Substitutions in a minibinder against an Actinomycetota esterase

The target is an esterase from Actinomycetota.

Target sequence: MSVQERIGKALARGQRRLPKAVLRRRHGEPPTIDGHTLDLQIHAYASLVQAARARSADSDVTTQMVRDGFDAMVEIASGAPVAEVSVHDRTIPGPAGNIPIRLYHPPRTSGRSDAIVWFHQGGGVIGGLETDHTLCTMLSDACQAVVISVDYRLAPEHPFPADVVDSLAAYQWVIDYADGLGIDPGRVAVAGTSQGGKISAVVCQERRREGLAAPVAQILLYPGLDATWQGGSRDTMAEAWPLGELILQFFALMGGITDDNADDRRASPGLEPNLTGQPPALIVTAGFDPLRSEGDAYAAALKDADGRVVHRCEGELTHSFTVMGAVSKAAQEATERIARDAAALLANA

Starting binder sequence: MSYLREFRRLWKKLSKAERRRFQRIFFKVFREYMKYGDEEVFLEELKKRWRDVKASFSLKDLVIYFLALKEAVIGDYPFFLEEEKS

The predicted pose of the binder on its target:
Amino acid sequence: MSVQERIGKALARGQRRLPKAVLRRRHGEPPTIDGHTLDLQIHAYASLVQAARARSADSDVTTQMVRDGFDAMVEIASGAPVAEVSVHDRTIPGPAGNIPIRLYHPPRTSGRSDAIVWFHQGGGVIGGLETDHTLCTMLSDACQAVVISVDYRLAPEHPFPADVVDSLAAYQWVIDYADGLGIDPGRVAVAGTSQGGKISAVVCQERRREGLAAPVAQILLYPGLDATWQGGSRDTMAEAWPLGELILQFFALMGGITDDNADDRRASPGLEPNLTGQPPALIVTAGFDPLRSEGDAYAAALKDADGRVVHRCEGELTHSFTVMGAVSKAAQEATERIARDAAALLANA
Amino acid sequence: MSYLREFRRLWKKLSKAERRRFQRIFFKVFREYMKYGDEEVFLEELKKRWRDVKASFSLKDLVIYFLALKEAVIGDYPFFLEEEKS
């Protein structure tokens, strides 16, 4: 991390400690849309991002620059990881070559553990093992579970369905290697943020479709579940930050999701007509998020199929709020709430 | 963003068949742009492909979409720090 990156990080994190009156004076009142008022500290952070982009305007842009920019935002804004959780990286065999994974072991465990296979956010184009690192440590600790974060192949180098194919293979490997991981293969959940929430839902649906043992639970955080969705939050939150309509279109373009394949069940698991027998779910949506409506609809559809669902909308927060704990108290508290709810979900599964 | 509204207005004028052709022209050329970041090459290739398909939508329509996407990507994923001087 450069000296300039350290200064930017300190500035962004320092705003979290400022009085609300100072933040309002500097950045104005946060917006209210659809009855949701944006968290003031997220509003302040978004304002710093907007000022930073003014210095970088007029540049040509590459995929690698977008990945680097997202990784920097995650580094700046993420809360502290749980230091007592042990972390180990390795690779596993996959259908198109080795797949990197990160293993998280909770402190002071004996015997076989519950497990969570984790899929990161980033639209299938950006992100990796570092993206949700803090949340993975929090889940491992709160659930007393082994967390396995999967570094699936990304677009545009490997367009849809490469991310799903790698993720299905990684899930099966975890089941097959359960003894070597110290886990109970009958106690494995799936979880993820944004694209990783989509992948988690697809894993549940594909395993049921193939007559294979399904995950014991699914944890879907601000997931994108229906590439064909129109209306609702897609319209009202089209200009939201950090995810708006144009960024959604960017991810679709790079991922190879078009009108011809958007209704594929591996691209749009929200289109599955029969959700009977899907695992118990924790579904958390964000207010300032174009994906809110399709996430809320999936929770309703699971409930209509007599599924067990814990569902809420964090109305003052944005897409990706789980990587904003260092810049927003509300984001940190919501992320801690997710870890507690995940633990309860697994305990009752 | 002003380009988002311009794009939405233009998009509504296109038939389903025209939208598919718009996407086919744009998607391939844009993904190539994202590899190297060369706007001049992108615009030349976009123009050639637009002419070849005899579309009812204008080259300006495609350029508006490109500008909208580029501005969004630069603006939403910040580079808080400039390139290190060393």
């Amino acid at each position: 991390m450069s000296v300039q990156e350290r200064i930017g990080k300190a500035l962004a994190r320092g705003q979290r400690r400022l009085p609300k009156a100072v933040l309002r004076r500097r950045h104005g009142e946060p917006p209210t849309i659809d009855g949701h008022t944006l968290d003031l500290q997220i509003h302040a952070y978004a304002s710093l991002v907007q000022a930073a982009r003014a210095r970088s305007a007029d540049s040509d842009v590459t995929t690698q620059m977008v990945r680097d920019g997202f990784d920097a935002m995650v580094e700046i804004a993420s809360g502290a990881p749980v230091a007592e959780v042990s972390v180990h990286d390795r690779t596993i065999p996959g259908p198109a070559g080795n797949i990197p994974i990160r293993l998280y072991h909770p402190p002071r465990t004996s015997g076989r553990s519950d497990a969570i296979v984790w899929f990161h956010q980033g639209g299938g184009v950006i992100g990796g093992l570092e993206t949700d690192h803090t949340l993975c440590t929090m889940l491992s600790d709160a659930c007393q579970a082994v967390v396995i974060s999967v570094d699936y192949r990304l677009a545009p180098e490997h367009p849809f369905p490469a991310d799903v194919v790698d993720s299905l293979a990684a899930y099966q490997w975890v089941i097959d290697y359960a003894d070597g991981l110290g886990i109970d293969p009958g106690r494995v959940a799936v979880a993820g943020t944004s694209q990783g929430g989509k992948i988690s839902a697809v894993v549940c649906q594909e395993r049921r479709r193939e007559g294979l043992a399904a995950p014991v639970a699914q944890i879907l955080l601000y997931p994108g579940l229906d590439a064909t969705w129109q209306g609702g939050s897609r319209d009202t939150m089209a200009e939201a930050w950090p995810l708006g309509e144009l960024i959604l279109q960017f991810f679709a373009l790079m991922g190879g999701i078009t009108d011809d394949n958007a209704d594929d069940r591996r691209a749009s698991p929200g289109l599955e007509p029969n959700l009977t027998g899907q695992p118990p779910a924790l579904i958390v949506t964000a207010g300032f998020d174009p994906l809110r409506s399709e996430g809320d609809a999936y929770a309703a559809a699971l409930k209509d199929a007599d599924g067990r669902v814990v569902h809420r909308c964090e109305g003052e927060l944005t897409h990706s709020f789980t990587v904003m704990g260092a810049v927003s108290k509300a984001a940190q508290e919501a992320t801690e709430r997710i870890a507690r709810d995940a633990a309860a979900l697994l305990a009752n599964a | 963003m002003s380009y988002l509204r311009e794009f939405r207005r233009l998009w509504k004028k296109l038939s389903k068949a025209e939208r598919r052709r718009f996407q086919r022209i744009f998607f391939k050329v844009f993904r190539e742009y994202m590899k190297y970041g060369d706007e001049e090459v992108f615009l030349e290739e976009l123009k050639k492909r637009w002419r070849d398909v005899k579309a009812s939508f204008s080259l300006k329509d495609l350029v508006i979409y490109f500008l909208a996407l580029k501005e969004a990507v630069i603006g939403d994923y910040p580079f808080f720090l400039e390139e290190e001087k060393s």

All structures here, and every verdict on how a change affects binding, are computed rather than measured.

Round 1 makes Phe27→Val and Glu83→Pro in the binder. Phe27, on helix 2, rests against target Leu253, while loop residue Glu83 has no lasting target contact. Predicted binding is improved, and both substitutions enter the running best. Val27 only grazes target Leu253 and Thr258, and Pro83 finds no partner. However, binder Arg31 gains a hydrogen bond to the backbone of target Leu253, and binder Lys70 a salt bridge to target Asp60. The binder may be settling more favorably, though neither substitution can be credited alone.

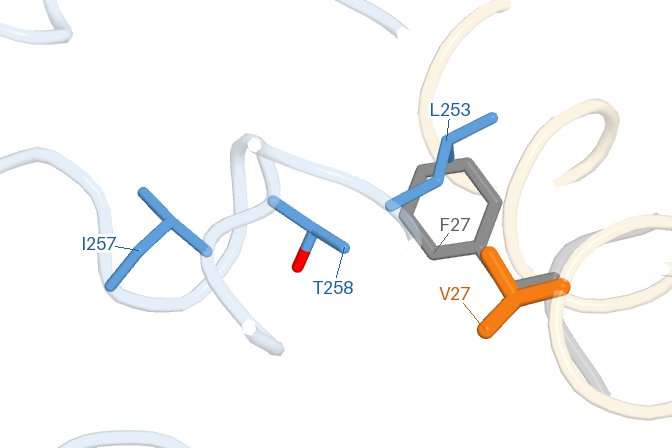
Binder Phe27→Val beside target Leu253, Ile257 and Thr258, with the old side chain gray, the new one orange and target residues blue. These views use one predicted model apiece and draw its polar contacts as dashes; only those that persist from model to model count as bonds in the text.

Round 2 tries Tyr65→Gln on binder helix 4, where the tyrosine hydrogen-bonds to target Gln249 and leans on Leu253. The substitution is predicted to be harmful and is dropped. Glutamine keeps the hydrogen bond but loses the leucine contact, suggesting that the ring's nonpolar surface matters.

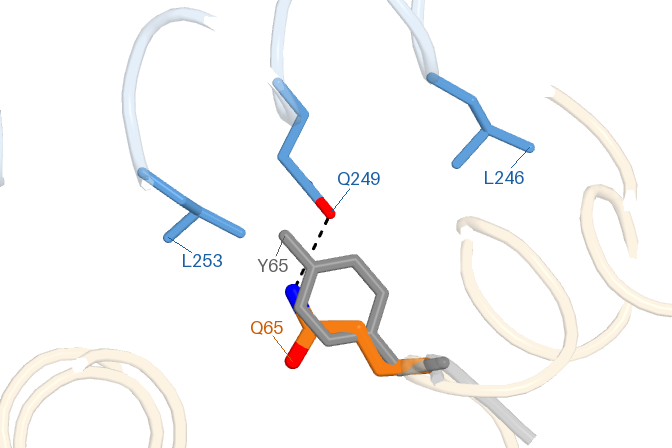
Binder Tyr65→Gln with target Leu246, Gln249 and Leu253.

Round 3 pairs Leu4→Val with Tyr33→Arg. Leu4, on binder helix 1, touches target Glu239 and Leu246. Tyr33, on helix 2, lies against target Asp60, hydrogen-bonding to it and to the backbone of Val61. Predicted binding is greatly reduced, so the running best stands. The binder can no longer be placed reliably on the target, leaving no contacts to show which substitution is responsible.

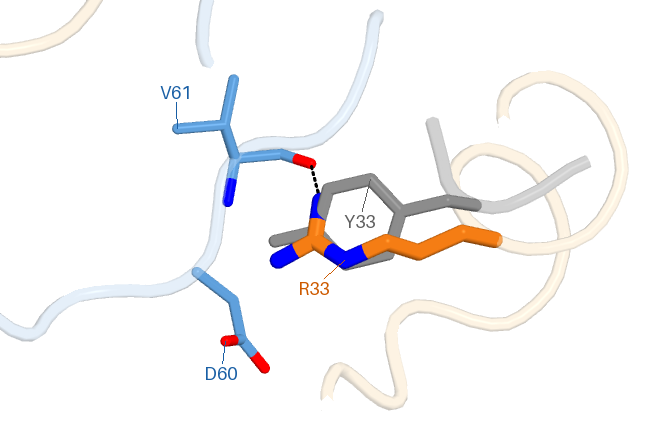
Binder Tyr33→Arg with target Asp60 and Val61.

Round 4 combines Met34→Tyr and Phe80→Tyr. Met34, on binder helix 2, nestles among target Val61, Thr62, Phe250 and Met254, with a backbone hydrogen bond to Thr63. Binder loop residue Phe80 touches target Glu5. The pair is predicted to be very harmful and is discarded. No dependable model of the complex emerges. A rigid ring may not fit where flexible methionine does, but the two effects cannot be separated.

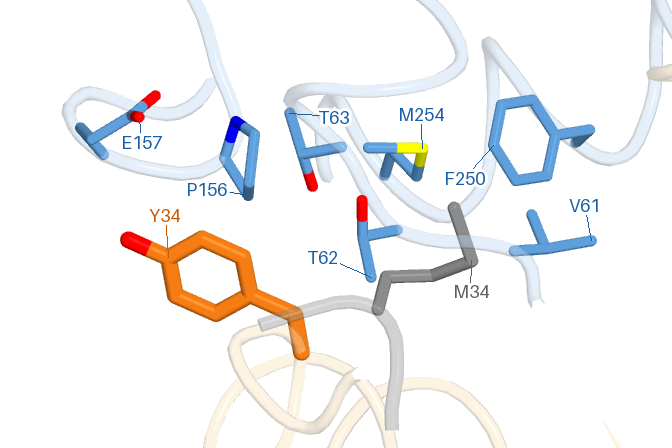
Binder Met34→Tyr among target Val61, Thr62, Thr63, Phe250 and Met254.

Round 5 makes Asp76→Thr at the end of binder helix 4, where the aspartate touches target Trp241 and Ile247. This is predicted to be helpful and is carried forward. Thr76 contacts target Pro242 and Ile247, while binder Tyr77 trades target Ile247 for Gly69, and binder Val73 loses target Val66. Burying a charge is costly, so neutral threonine probably suits this nonpolar patch better.

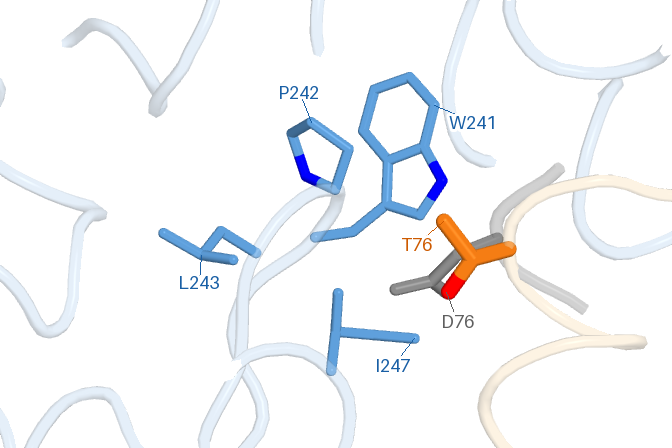
Binder Asp76→Thr with target Trp241, Pro242 and Ile247.

Round 6 brings Leu4→Tyr and Leu81→Val. Binder Leu4 sits against target Glu239 and Leu246, and loop residue Leu81 brushes target Gln4 and Arg55. Predicted binding improves, and both join the running best. Tyr4 keeps the same partners, while Val81 has no persistent contact. Binder Trp11 now reaches target Gln249, and binder Val73 exchanges target Val61 for Val66, though binder Gln23 loses a hydrogen bond. The larger tyrosine may cover its patch more fully, but it is not tested alone.

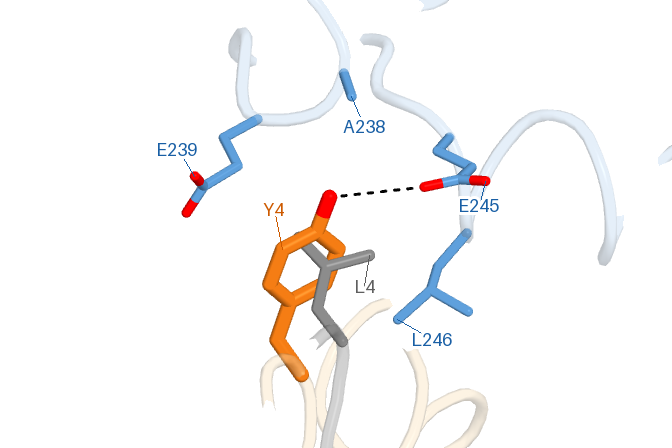
Binder Leu4→Tyr with target Glu239, Glu245 and Leu246.

Round 7 tests Tyr33→Glu with Tyr77→Phe. Binder Tyr33 hydrogen-bonds to target Asp60 and Val61, while Tyr77, in the loop after helix 4, lies against target Val66, Gly69, Phe70 and Ile126. Predicted binding is sharply reduced, and neither is kept. Glu33 loses hold of the target, and binder Lys70 loses its salt bridge, whereas Phe77 retains its partners and adds target Met73. Repulsion between the new glutamate and target Asp60 is a plausible cause.

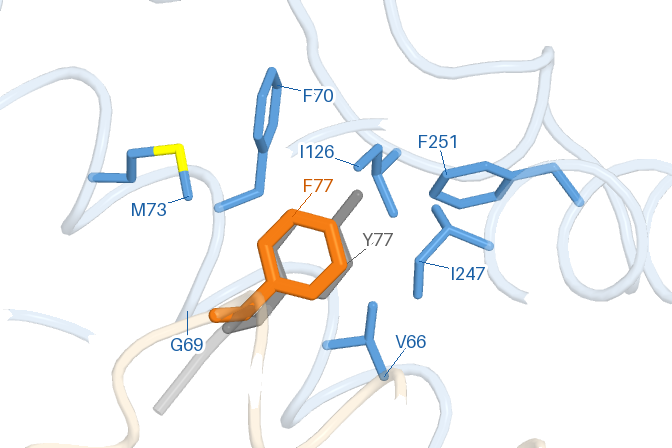
Binder Tyr77→Phe among target Val66, Gly69, Phe70, Met73 and Ile126.

Round 8 combines Gln23→Lys with Tyr77→Phe. Gln23, on binder helix 2, touches target Leu253, and Tyr77 occupies the same nonpolar pocket. Predicted binding is essentially unchanged, and the running best stays. Lys23 forms a salt bridge with target Asp259 to no evident benefit, and Phe77 again adds target Met73. The tyrosine hydroxyl appears dispensable, which points to Tyr33→Glu as the problem in round 7.

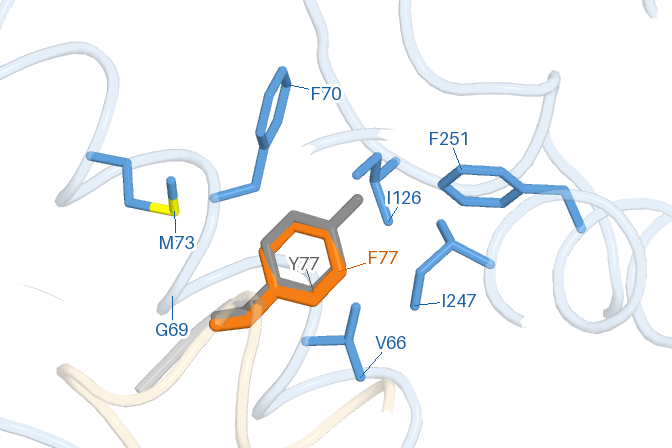
Binder Tyr77→Phe with target Val66, Phe70, Met73 and Ile126.

Round 9 makes Arg31→Lys and Glu82→Lys. Arg31, on binder helix 2, hydrogen-bonds to the backbone of target Leu253 and touches Met254. Binder loop residue Glu82 has no stable partner. The pair is predicted to be harmless but brings no gain and is not adopted. Lys31 keeps only the Met254 contact, and Lys82 skims target Ser59, probably too lightly to matter.

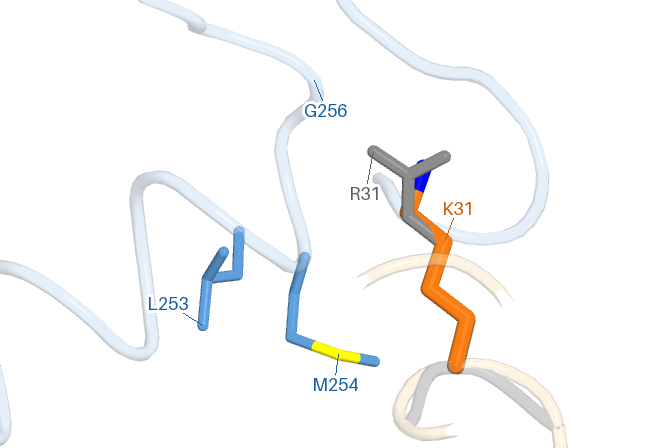
Binder Arg31→Lys with target Leu253, Met254 and Gly256.

Round 10 tries binder Arg31→Lys alone, against the same target Leu253 and Met254. Predicted binding is again about unchanged, and arginine stays. Lysine touches Met254 without making the hydrogen bond, so that bond seems to contribute little.

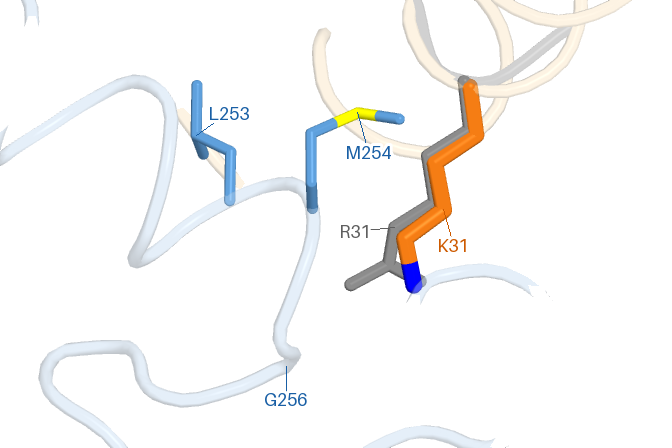
Binder Arg31→Lys beside target Leu253 and Met254.

Round 11 pairs Tyr65→Gly with Tyr77→Phe. Binder Tyr65 engages target Gln249 and Leu253, and binder Tyr77 sits in its pocket by target Phe70. The combination is predicted to be very harmful and is rejected. Gly65 makes no lasting contact, binder Ala68 parts from target Leu246, and Phe77 remains in the pocket. Since Phe77 is tolerated in round 8, glycine is the likelier cause: it removes the ring and may loosen helix 4.

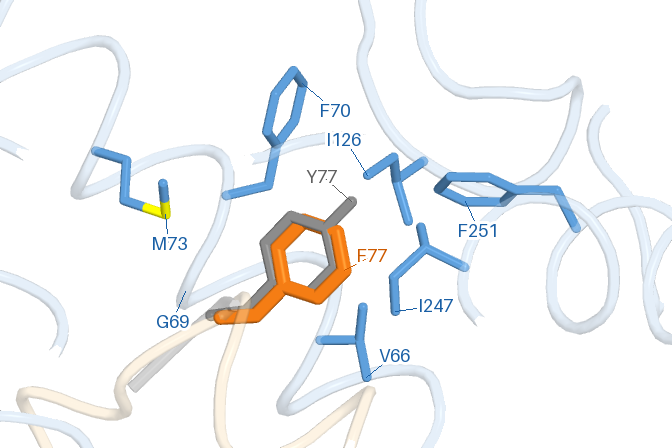
Binder Tyr77→Phe near target Val66, Phe70, Met73 and Ile126.

Round 12 tests Leu69→Ala with Tyr77→Trp. Leu69, on binder helix 4, presses on target Leu246 and Phe250, while binder Tyr77 contacts target Val66, Gly69, Phe70 and Ile126. Predicted binding is greatly reduced, and both are dropped. Ala69 loses both partners, while Trp77 adds target Met73 and Phe251. A gap left by leucine could explain the result, though crowding by tryptophan cannot be excluded.

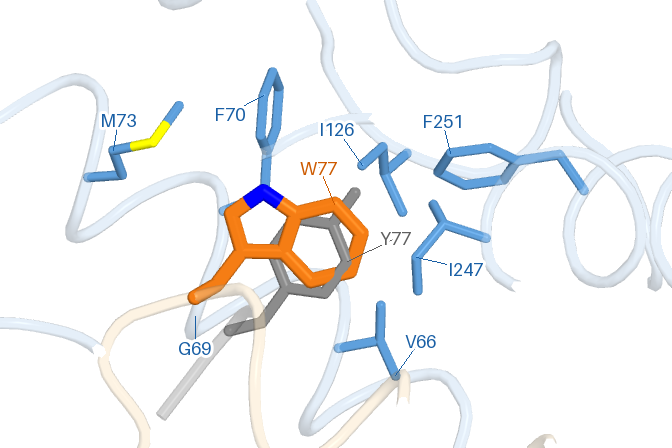
Binder Tyr77→Trp among target Val66, Phe70, Met73, Ile126 and Phe251.

Round 13 makes Lys70→His on binder helix 4, where lysine forms a salt bridge with target Asp60 and touches Val61. Predicted binding is reduced, so lysine remains. Histidine replaces both contacts with a hydrogen bond to the backbone of target Ser59. Being shorter and mostly uncharged, it is probably a poorer partner for the aspartate.

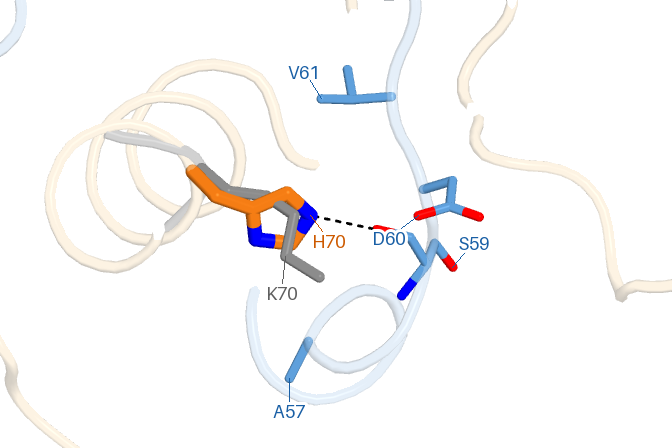
Binder Lys70→His with target Ser59, Asp60 and Val61.

Round 14 tries Pro78→Leu in the binder loop, where proline meets target Val49, Ala52 and Arg53. The substitution is predicted to be harmless, without displacing the running best. Leu78 instead meets target Val61 and Met65, and its neighbors find new contacts. The loop seems able to adopt different arrangements of similar merit.

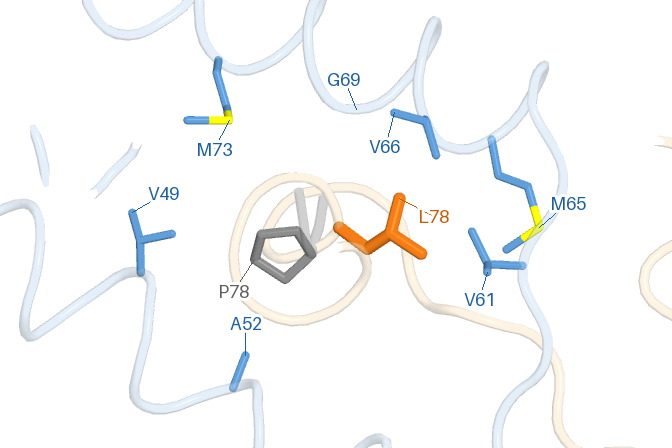
Binder Pro78→Leu with target Val49, Ala52, Val61 and Met65.

Round 15 makes Met34→Ser, at the binder position spanning target Val61, Thr62, Phe250 and Met254. This is predicted to be harmful and is set aside. Serine preserves the backbone hydrogen bond with target Thr63, but its side chain reaches only Met254. A long, flexible, nonpolar side chain probably fills this space best, consistent with round 4.

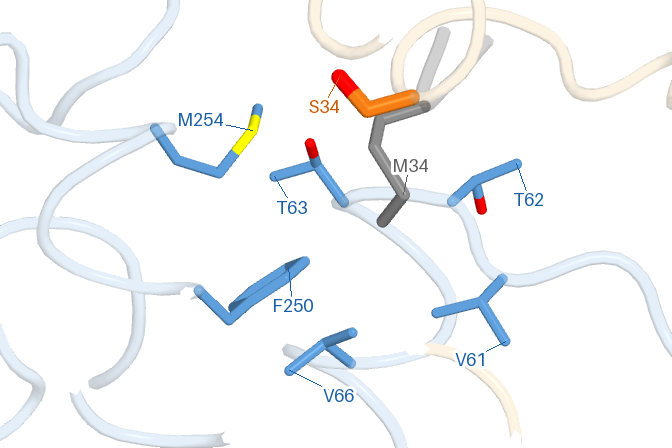
Binder Met34→Ser among target Val61, Thr62, Thr63, Phe250 and Met254.

Round 16 combines Val73→Leu and Tyr77→Phe. Val73, on binder helix 4, touches target Val66 and Phe250, beside the pocket holding binder Tyr77. Predicted binding is roughly unchanged, and neither is retained. Leu73 adds target Ile247 and Phe77 adds target Met73. Contacts shift nearby too, so the extra packing may simply be offset.

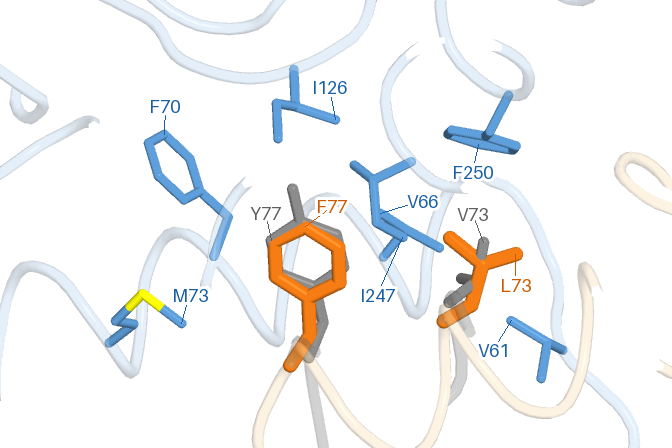
Binder Tyr77→Phe and Val73→Leu with target Val66, Phe70, Met73, Ile247 and Phe250.

The best design overall comes from round 6 and carries Leu4→Tyr, Phe27→Val, Asp76→Thr, Leu81→Val and Glu83→Pro. Its predicted binding is greatly improved over the start, and its interface is modelled with confidence.

Final binder sequence: MSYYREFRRLWKKLSKAERRRFQRIFVKVFREYMKYGDEEVFLEELKKRWRDVKASFSLKDLVIYFLALKEAVIGTYPFFVEPEKS

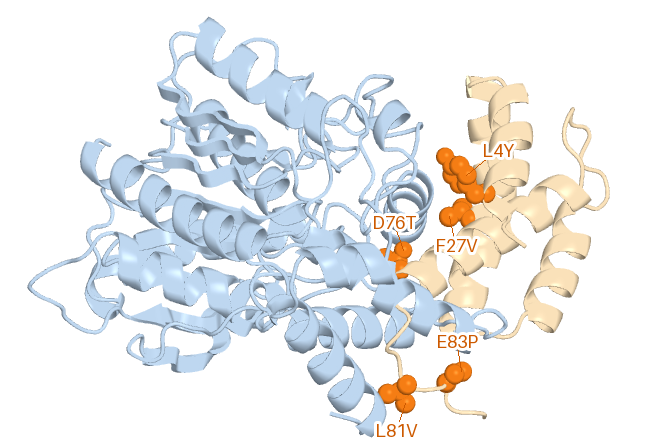
The whole final complex, with the target pale blue, the binder pale orange and side chains that differ from the start as orange spheres.

The predictions favor a binder that covers the nonpolar target surface of Leu246, Phe250, Leu253 and Met254. On the binder, that means flexible methionine at 34, tyrosine at 65 and probably a leucine-sized side chain at 69. Near target Asp60, they favor binder Tyr33 for hydrogen bonding and Lys70 for its charge. Binder position 76 does better with threonine than aspartate. Tyrosine at 4 and valine at 27 belong to helpful pairs, while binder positions 23, 31, 73, 77 and 78 tolerate some variation, with either tyrosine or phenylalanine serving at 77.

The predictions argue against shrinking binder residues 34 and 65 or giving up the Lys70 salt bridge. Less certainly, because these come from paired substitutions, they disfavor a charge at 33, a ring at 34 and alanine at 69. Added contacts alone are no guarantee of better predicted binding.